Scientist: The target is the bacteriophage Gp15 protein from Bacillota: MKRLLLSARLIQNHVVNLLLDDAPDHITVCGQVIPIKTDFRTWIRFENTMLKDCDNEERFKAILDVMNGIYSDIPEFMDQVLWFYQCGIIQSGKGTGRAKRVYDFENDQYMIYSVFRQYYNIDLTTAQLHWWIFKQLFIELPEDSTIKKVMMYRSIRITSSMSPEQRRYYAEMKRIYALPDNRTAEQRAASFATLLAGGMNIKEP

The starting binder is a nanobody: QLQLVESGGGLVQAGGSMRLSCAASRNIFFDAMGWHRQAPGKQRELVAKIQYGRTDYADSVKGRFTISRDNTKNTVYLQMNSLKVEDTAVYYCAADDFFTGVEYWGQGTQVTVSS

Backbone model:
Amino acid sequence: MKRLLLSARLIQNHVVNLLLDDAPDHITVCGQVIPIKTDFRTWIRFENTMLKDCDNEERFKAILDVMNGIYSDIPEFMDQVLWFYQCGIIQSGKGTGRAKRVYDFENDQYMIYSVFRQYYNIDLTTAQLHWWIFKQLFIELPEDSTIKKVMMYRSIRITSSMSPEQRRYYAEMKRIYALPDNRTAEQRAASFATLLAGGMNIKEP
Amino acid sequence: QLQLVESGGGLVQAGGSMRLSCAASRNIFFDAMGWHRQAPGKQRELVAKIQYGRTDYADSVKGRFTISRDNTKNTVYLQMNSLKVEDTAVYYCAADDFFTGVEYWGQGTQVTVSS
Repeated sequence: MKRLLLSARLIQNHVVNLLLDDAPDHITVCGQVIPIKTDFRTWIRFENTMLKDCDNEERFKAILDVMNGIYSDIPEFMDQVLWFYQCGIIQSGKGTGRAKRVYDFENDQYMIYSVFRQYYNIDLTTAQLHWWIFKQLFIELPEDSTIKKVMMYRSIRITSSMSPEQRRYYAEMKRIYALPDNRTAEQRAASFATLLAGGMNIKEP
Repeated sequence: QLQLVESGGGLVQAGGSMRLSCAASRNIFFDAMGWHRQAPGKQRELVAKIQYGRTDYADSVKGRFTISRDNTKNTVYLQMNSLKVEDTAVYYCAADDFFTGVEYWGQGTQVTVSS
């Protein structure tokens, strides 16, 4: 059991009450106040870049983009950027979980746009939303919304306690709404070479 | 993807020192890095971890072991001093990508401490 603890545990105990306080528009690093971009589109681009199997140069450029070209080697700098990205939520504890992603802002863009329009009357193509506000609205979408149903299909475990009809239904929904497989041609070739070397009929991972 | 290769293990007398290395196949700047060990008949346990220059250690090795990283060489080290017979184990390097949550493991290197 060995989930390494995230650096966010070491971030200062900022408590932001969005009902009383403006959502943050800067971070504080060693007493220095540094502006940070707040638009949700900027942070969607940041997240998409960080989730790709891209080189670290692209990850650094994403950091510079959200930090208006400012970067520091001080560990507190990255802790504060991650604090902002995580919407001020500090998590600590030992976990082994690799929760599967159940949504993707690129793959699910049409559903997400539509549900924001439907439930909030917000046009995401023109809206001016702070990243924290956008994320909160996304998290609190009704469970019967299309995107929340799709997230449930992606996450539900099919068990023997379900009827055969339920199992078939959820298996089909998982197939229909599966997120894209991002394996590279190199990963596929390695799986094929392993099959040939072992003489096994094994599915690609 | 990330491959991790441990080296530097072997036989050492109690009280001695040894340095393990973990070479990564790509830059590990955004990864939390760690060392685990598994003694015969025991469960694998975390020994040390490092992220952005912050470190944490198991109580059994505090003051004797030091984890460090050299980002220019994509390498993580475990300096083990004042070794005890109880430190005998296979030592595994591990990485955890902050953003994806993907875990990577090395194949392990044997450390044997003789009395």

How does it sit on the target?

Colleague: All structures and binding changes here are computed predictions, not measurements. Numbering runs sequentially along each chain, without an antibody scheme.

The nanobody lays aromatic side chains on a largely hydrophobic helical surface. In CDR1, F29 meets target F60 and Y71, and F30 meets target I63 and M78. In CDR3, F98 rests on target L82 and Q86, and F99 on target F46, M50 and Y85, while D96 and D97 form salt bridges with target R3 and R59, respectively. CDR2 puts K49 against target L4 and Y52 against target L82. This design is our reference until a mutant improves on it.

Scientist: What happens with D97->N + F99->L in CDR3?

Colleague: Predicted binding is reduced. The mutant gives up both the charge that pairs with target R59 and the ring lying against target F46, M50 and Y85. It cannot be placed reliably on the target, and this pair alone doesn't tell us which loss matters.

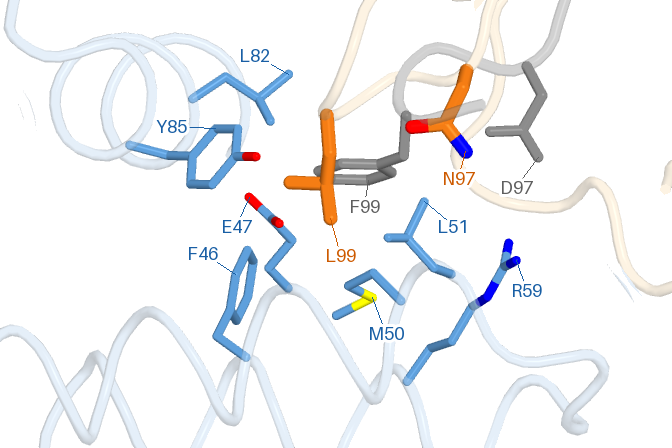
D97->N + F99->L near target F46, M50, R59 and Y85, with old side chains gray, new ones orange and target residues blue. These views use one predicted model apiece and draw its polar contacts as dashes; the text counts only contacts that most of the models share.

Scientist: And F30->Y in CDR1?

Colleague: That is predicted to be deleterious. Tyrosine adds only a hydroxyl, but the original ring sits against target I63 and M78, where a polar group may be costly to bury. That remains an inference, since the mutant's pose is uncertain.

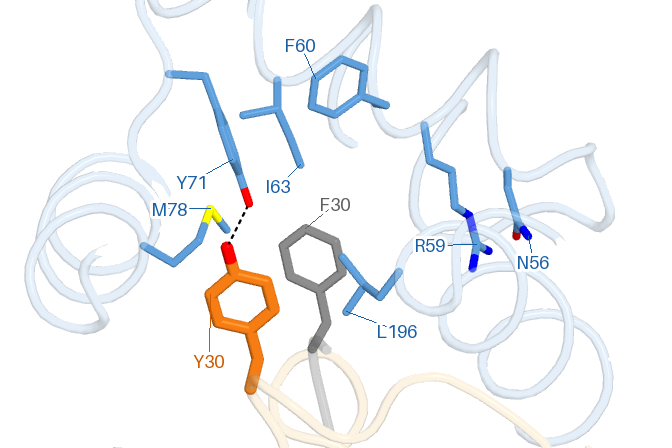
F30->Y with target F60, I63, Y71 and M78.

Scientist: What does F99->L do alone?

Colleague: The modelled interaction gets weaker, so this change could account for the double mutant's result. No dependable pose emerges. Leucine is still hydrophobic, which suggests that the patch formed by target F46, M50 and Y85 needs the breadth of a flat ring.

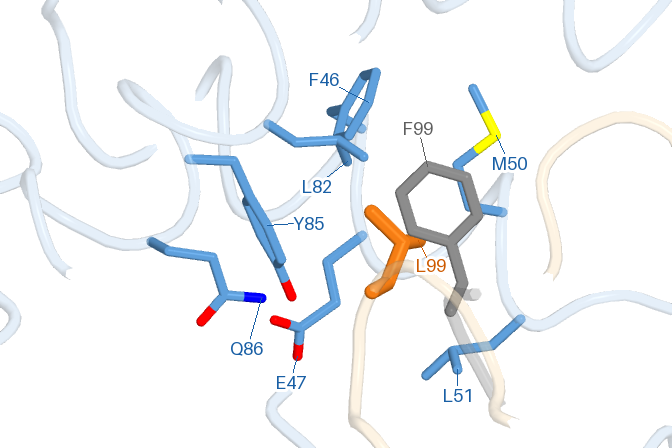
F99->L among target F46, M50, L82 and Y85.

Scientist: How about F29->Y in CDR1?

Colleague: Predicted binding is essentially unchanged. The ring leaves target F60 and Y71 for P75 and M78, and the tyrosine hydrogen-bonds to the P75 backbone. As the binder shifts, its N27 loses a hydrogen bond to target N56, so gains and losses may cancel.

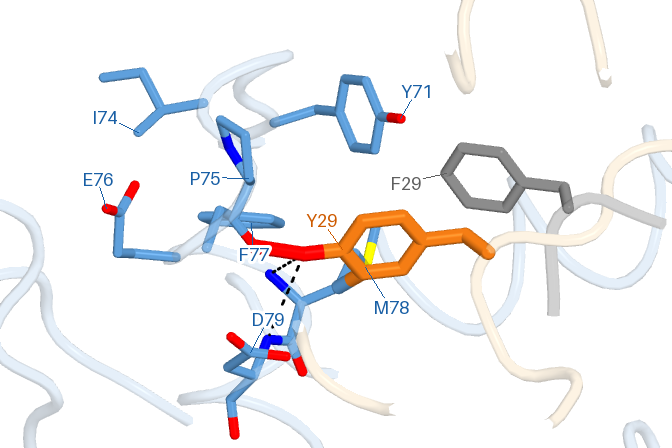
F29->Y beside target Y71, P75 and M78.

Scientist: What about R54->K in CDR2?

Colleague: It is predicted to be neutral. The arginine only grazes target S7, and the lysine finds no lasting partner in the shifted pose. With the positive charge preserved, little seems to be at stake.

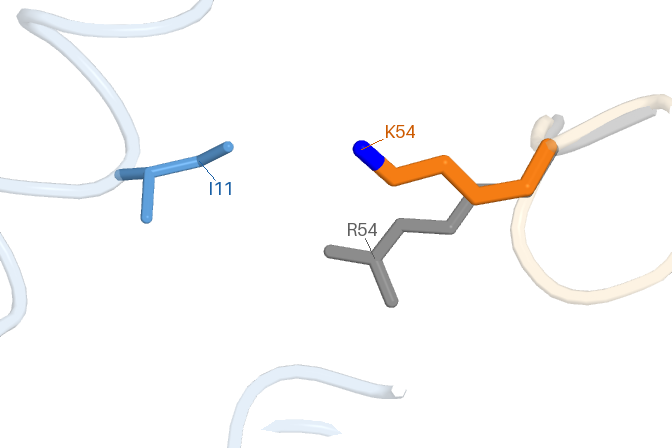
R54->K near target I11, with the old binder overlaid on the new pose.

Scientist: And D97->N by itself?

Colleague: Predicted affinity stays about level. The neutral amide gives up the salt bridge to target R59, and binder T100 slips off target L51. That bridge appears dispensable, perhaps because pairing charges barely repays the cost of taking them out of water.

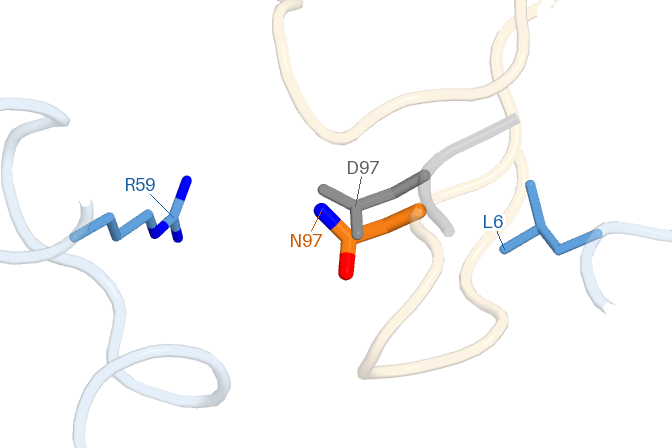
D97->N with target L6 and R59.

Scientist: What comes of F29->R?

Colleague: The modelled interaction is about as strong as before. Arginine still lies against target F60 and Y71, plausibly using its long chain and flat tip. Binder N27 trades a hydrogen bond to target N56 for one to E57, and binder D31 picks up N56. Binder F99 leaves target F46 and Y85 and gains R59, so the interface rearranges without net benefit.

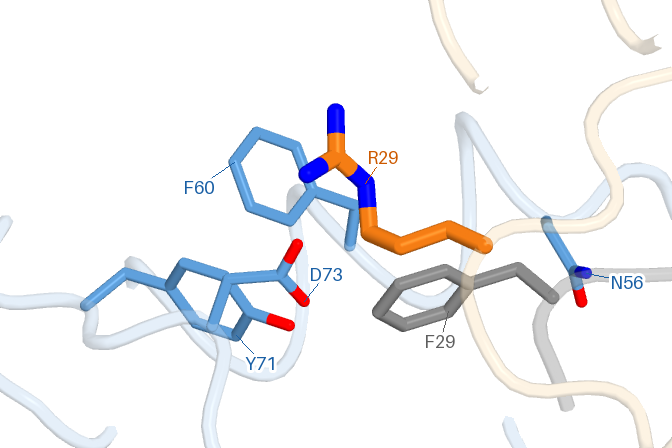
F29->R alongside target N56, F60 and Y71.

Scientist: How does F30->N + R54->K fare?

Colleague: Predicted affinity decreases, and the mutant has no trustworthy placement. Since the lysine alone is neutral, suspicion falls on the asparagine, although it isn't tested separately. A small polar amide would be a poor substitute for a ring against target I63 and M78.

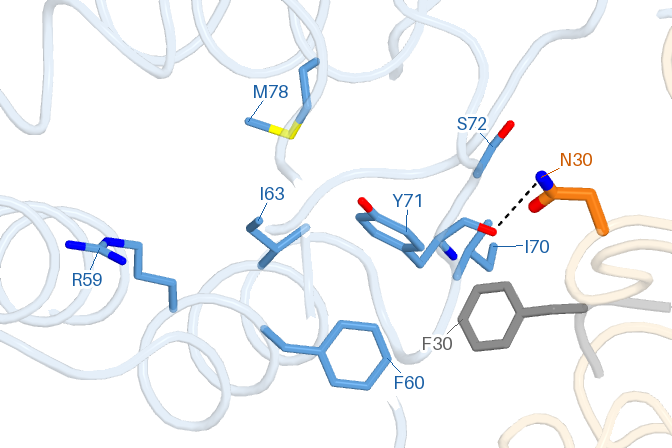
F30->N with target F60, I63 and M78.

Scientist: What about K49->F in CDR2?

Colleague: Predicted binding is improved, and this mutant becomes the reference. Where lysine lies against target L4, phenylalanine meets target K2 in an adjusted pose. The target's N-terminal stretch mixes leucines with the basic K2 and R3, so replacing a positive charge with a hydrophobic ring may both ease repulsion and help packing.

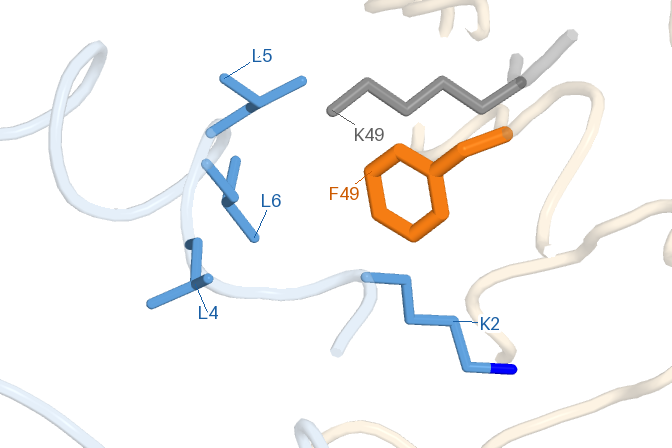
K49->F beside target K2, L4, L5 and L6.

Scientist: From there, what does F49->D + G53->L do in CDR2?

Colleague: The pair is predicted to be neutral, so it isn't kept. Aspartate loses the contact with target K2, while leucine settles against target P75, which glycine hardly reaches. Binder F30 also loses target M78, and hydrogen bonds from binder N27 and Y104 to target N56 and Q187 disappear. The leucine may compensate, but the two effects can't be separated.

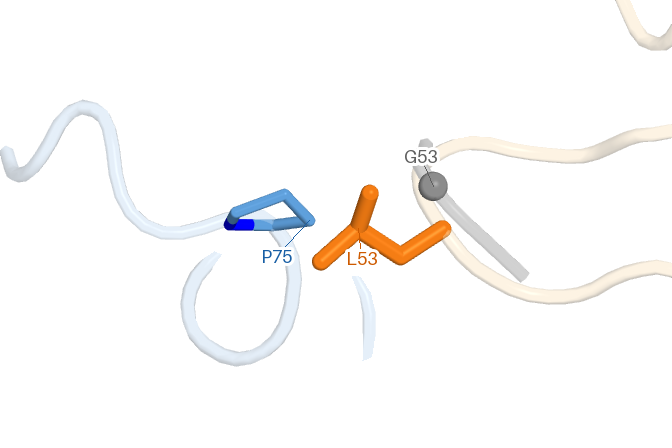
G53->L next to target P75.

Scientist: And A32->V in CDR1?

Colleague: Predicted affinity increases, so V32 joins F49 in the reference. Alanine just brushes target K2 and valine has no consistent target contact, so direct contacts don't explain the gain. The branched side chain might support the loop from within the nanobody.

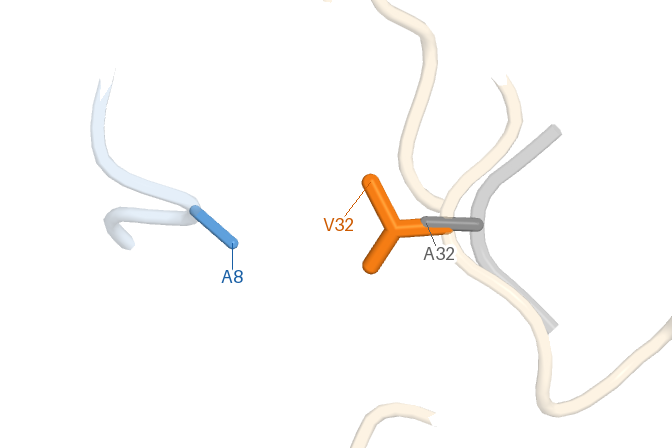
A32->V with target A8.

Scientist: What happens with D31->Y + D56->Y, in CDR1 and CDR2?

Colleague: The modelled interaction gets stronger, and both changes are carried forward. Neither position holds a steady contact with the target before or after. Removing two negative charges or adding bulk may favor the shifted pose, but the cause is unclear and neither change can take the credit alone.

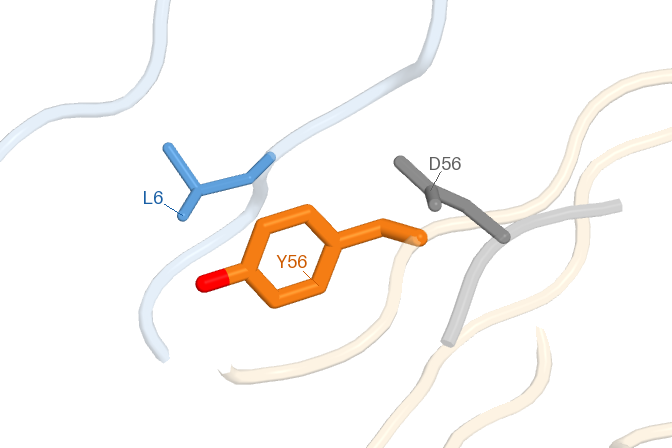
D56->Y with target L6.

Scientist: How about F29->Y + Y52->F, in the same two loops?

Colleague: Predicted binding is about unchanged. Binder position 29, by now against target F60 and M78, keeps both and adds a hydrogen bond to target Y71. Binder position 52 keeps target M78 and L82 but loses P75. Both rings retain most of their packing, which may matter more than which one carries a hydroxyl.

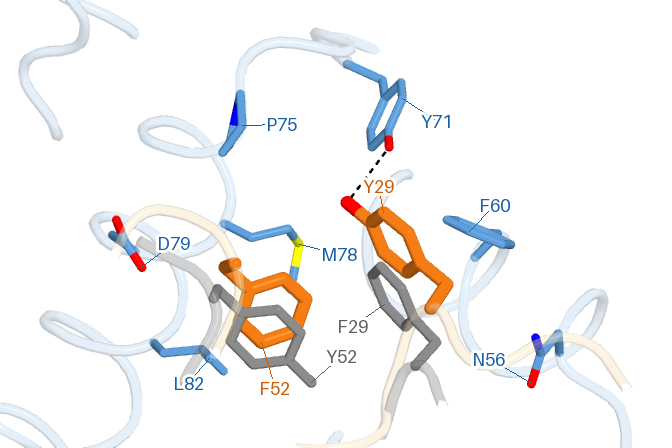
F29->Y + Y52->F among target F60, Y71, P75, M78 and L82.

Scientist: What does F30->Q do?

Colleague: Predicted affinity decreases sharply. In the current reference, F30 nestles among target N56, R59, F60 and I63. Glutamine holds on to R59 alone, and the nanobody adopts a different pose. A new hydrogen bond to that arginine apparently cannot replace the ring's packing.

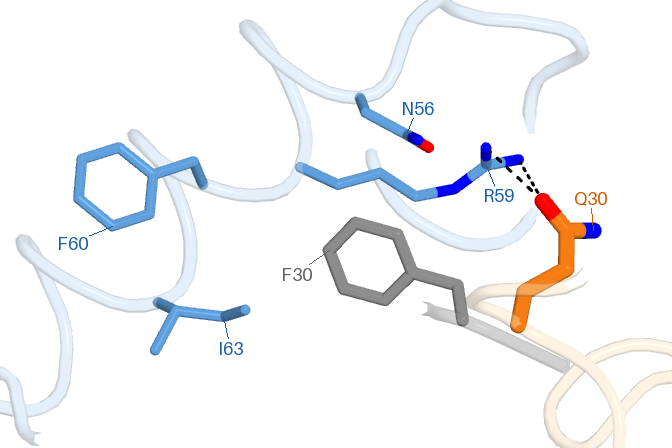
F30->Q with target N56, R59, F60 and I63.

Scientist: And F30->I?

Colleague: It is predicted to be strongly deleterious. Of the ring's partners, isoleucine retains only target R59. Binder N27 gains a backbone hydrogen bond to target N56, but binder R54 loses target D79, and binder D96 loses its salt bridge, which in the reference is to target R98. Hydrophobicity alone seems insufficient: taken with tyrosine, asparagine and glutamine, this suggests a site suited to a flat, wholly nonpolar ring.

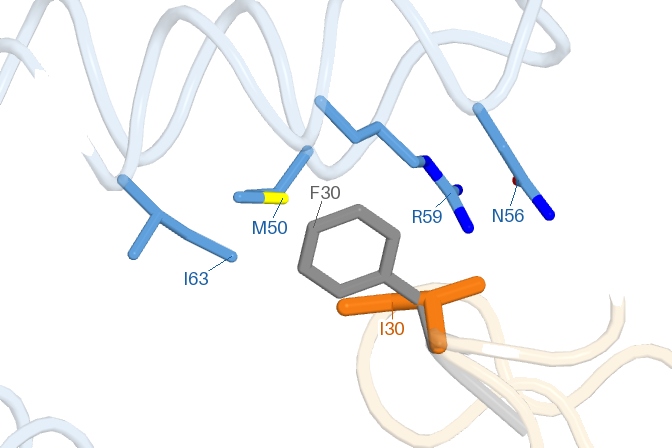
F30->I near target N56, R59 and I63, with the old binder overlaid on the new pose.

Scientist: What about Y56->M in CDR2?

Colleague: That change is predicted to be neutral, and the reference keeps tyrosine. Neither side chain engages the target steadily, though binder F98 gains contact with target R98 as the pose moves. Position 56 doesn't appear to require a ring.

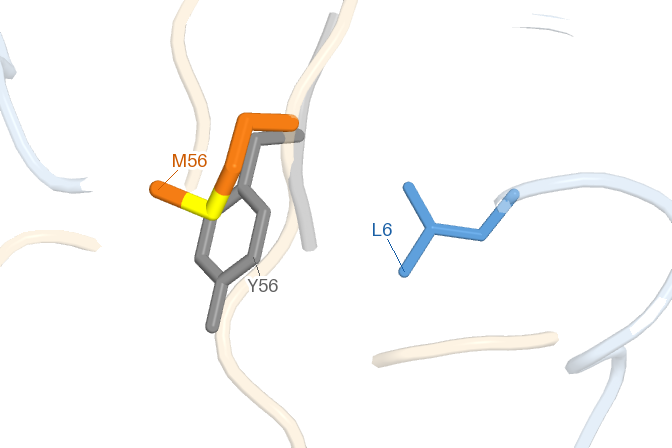
Y56->M with target L6.

Scientist: And D96->E in CDR3?

Colleague: The modelled interaction holds about steady. The longer acid exchanges the salt bridge with target R98 for a hydrogen bond to the target's L5 backbone and packing against L5 and L6. Binder R54 also reaches target I11, and binder E103 reaches target L4. It looks like an even trade, and D96 stays.

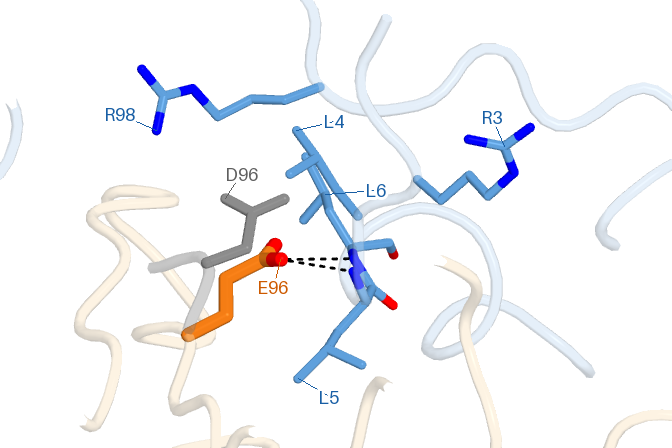
D96->E among target L4, L5, L6 and R98.

Scientist: Which design comes out best overall?

Colleague: The one carrying D31->Y + A32->V + K49->F + D56->Y. Its predicted binding is greatly improved over the start, with moderate confidence in the modelled interface.

Its sequence is: QLQLVESGGGLVQAGGSMRLSCAASRNIFFYVMGWHRQAPGKQRELVAFIQYGRTYYADSVKGRFTISRDNTKNTVYLQMNSLKVEDTAVYYCAADDFFTGVEYWGQGTQVTVSS

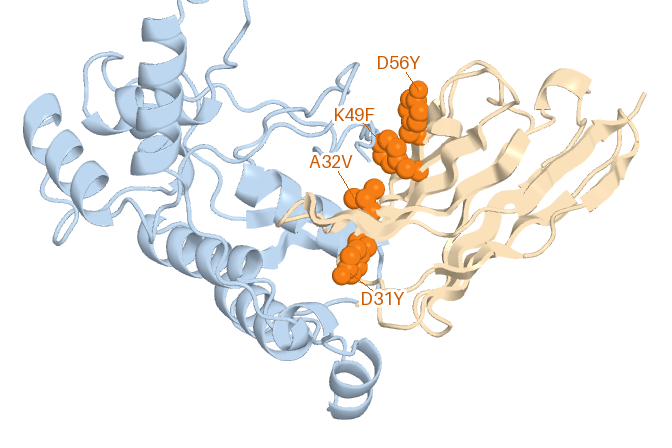
The final complex, with the target pale blue, the binder pale orange and side chains that differ from the start as orange spheres.

Scientist: So what does this target want from a binder?

Colleague: The predictions favor aromatic rings on its helices, above all binder F30 against target N56, R59, F60 and I63, and binder F99 against target F46, M50, L82 and Y85. Binder F29, Y52 and F98 extend that surface across target M78 and L82, with position 29 also tolerating tyrosine or arginine.

Along the target's N-terminal stretch, they favor phenylalanine over lysine at binder position 49, which ends up against target L5 and L6, while binder R54 hydrogen-bonds to the backbone of target R9 and L10. They also favor binder V32 and the Y31 and Y56 pair, for reasons the contacts leave open. The salt bridges from binder D96 and D97 each appear negotiable.

The changes to avoid, on these predictions, are shrinking F99 to leucine and replacing F30 with a polar or branched side chain, or even with tyrosine.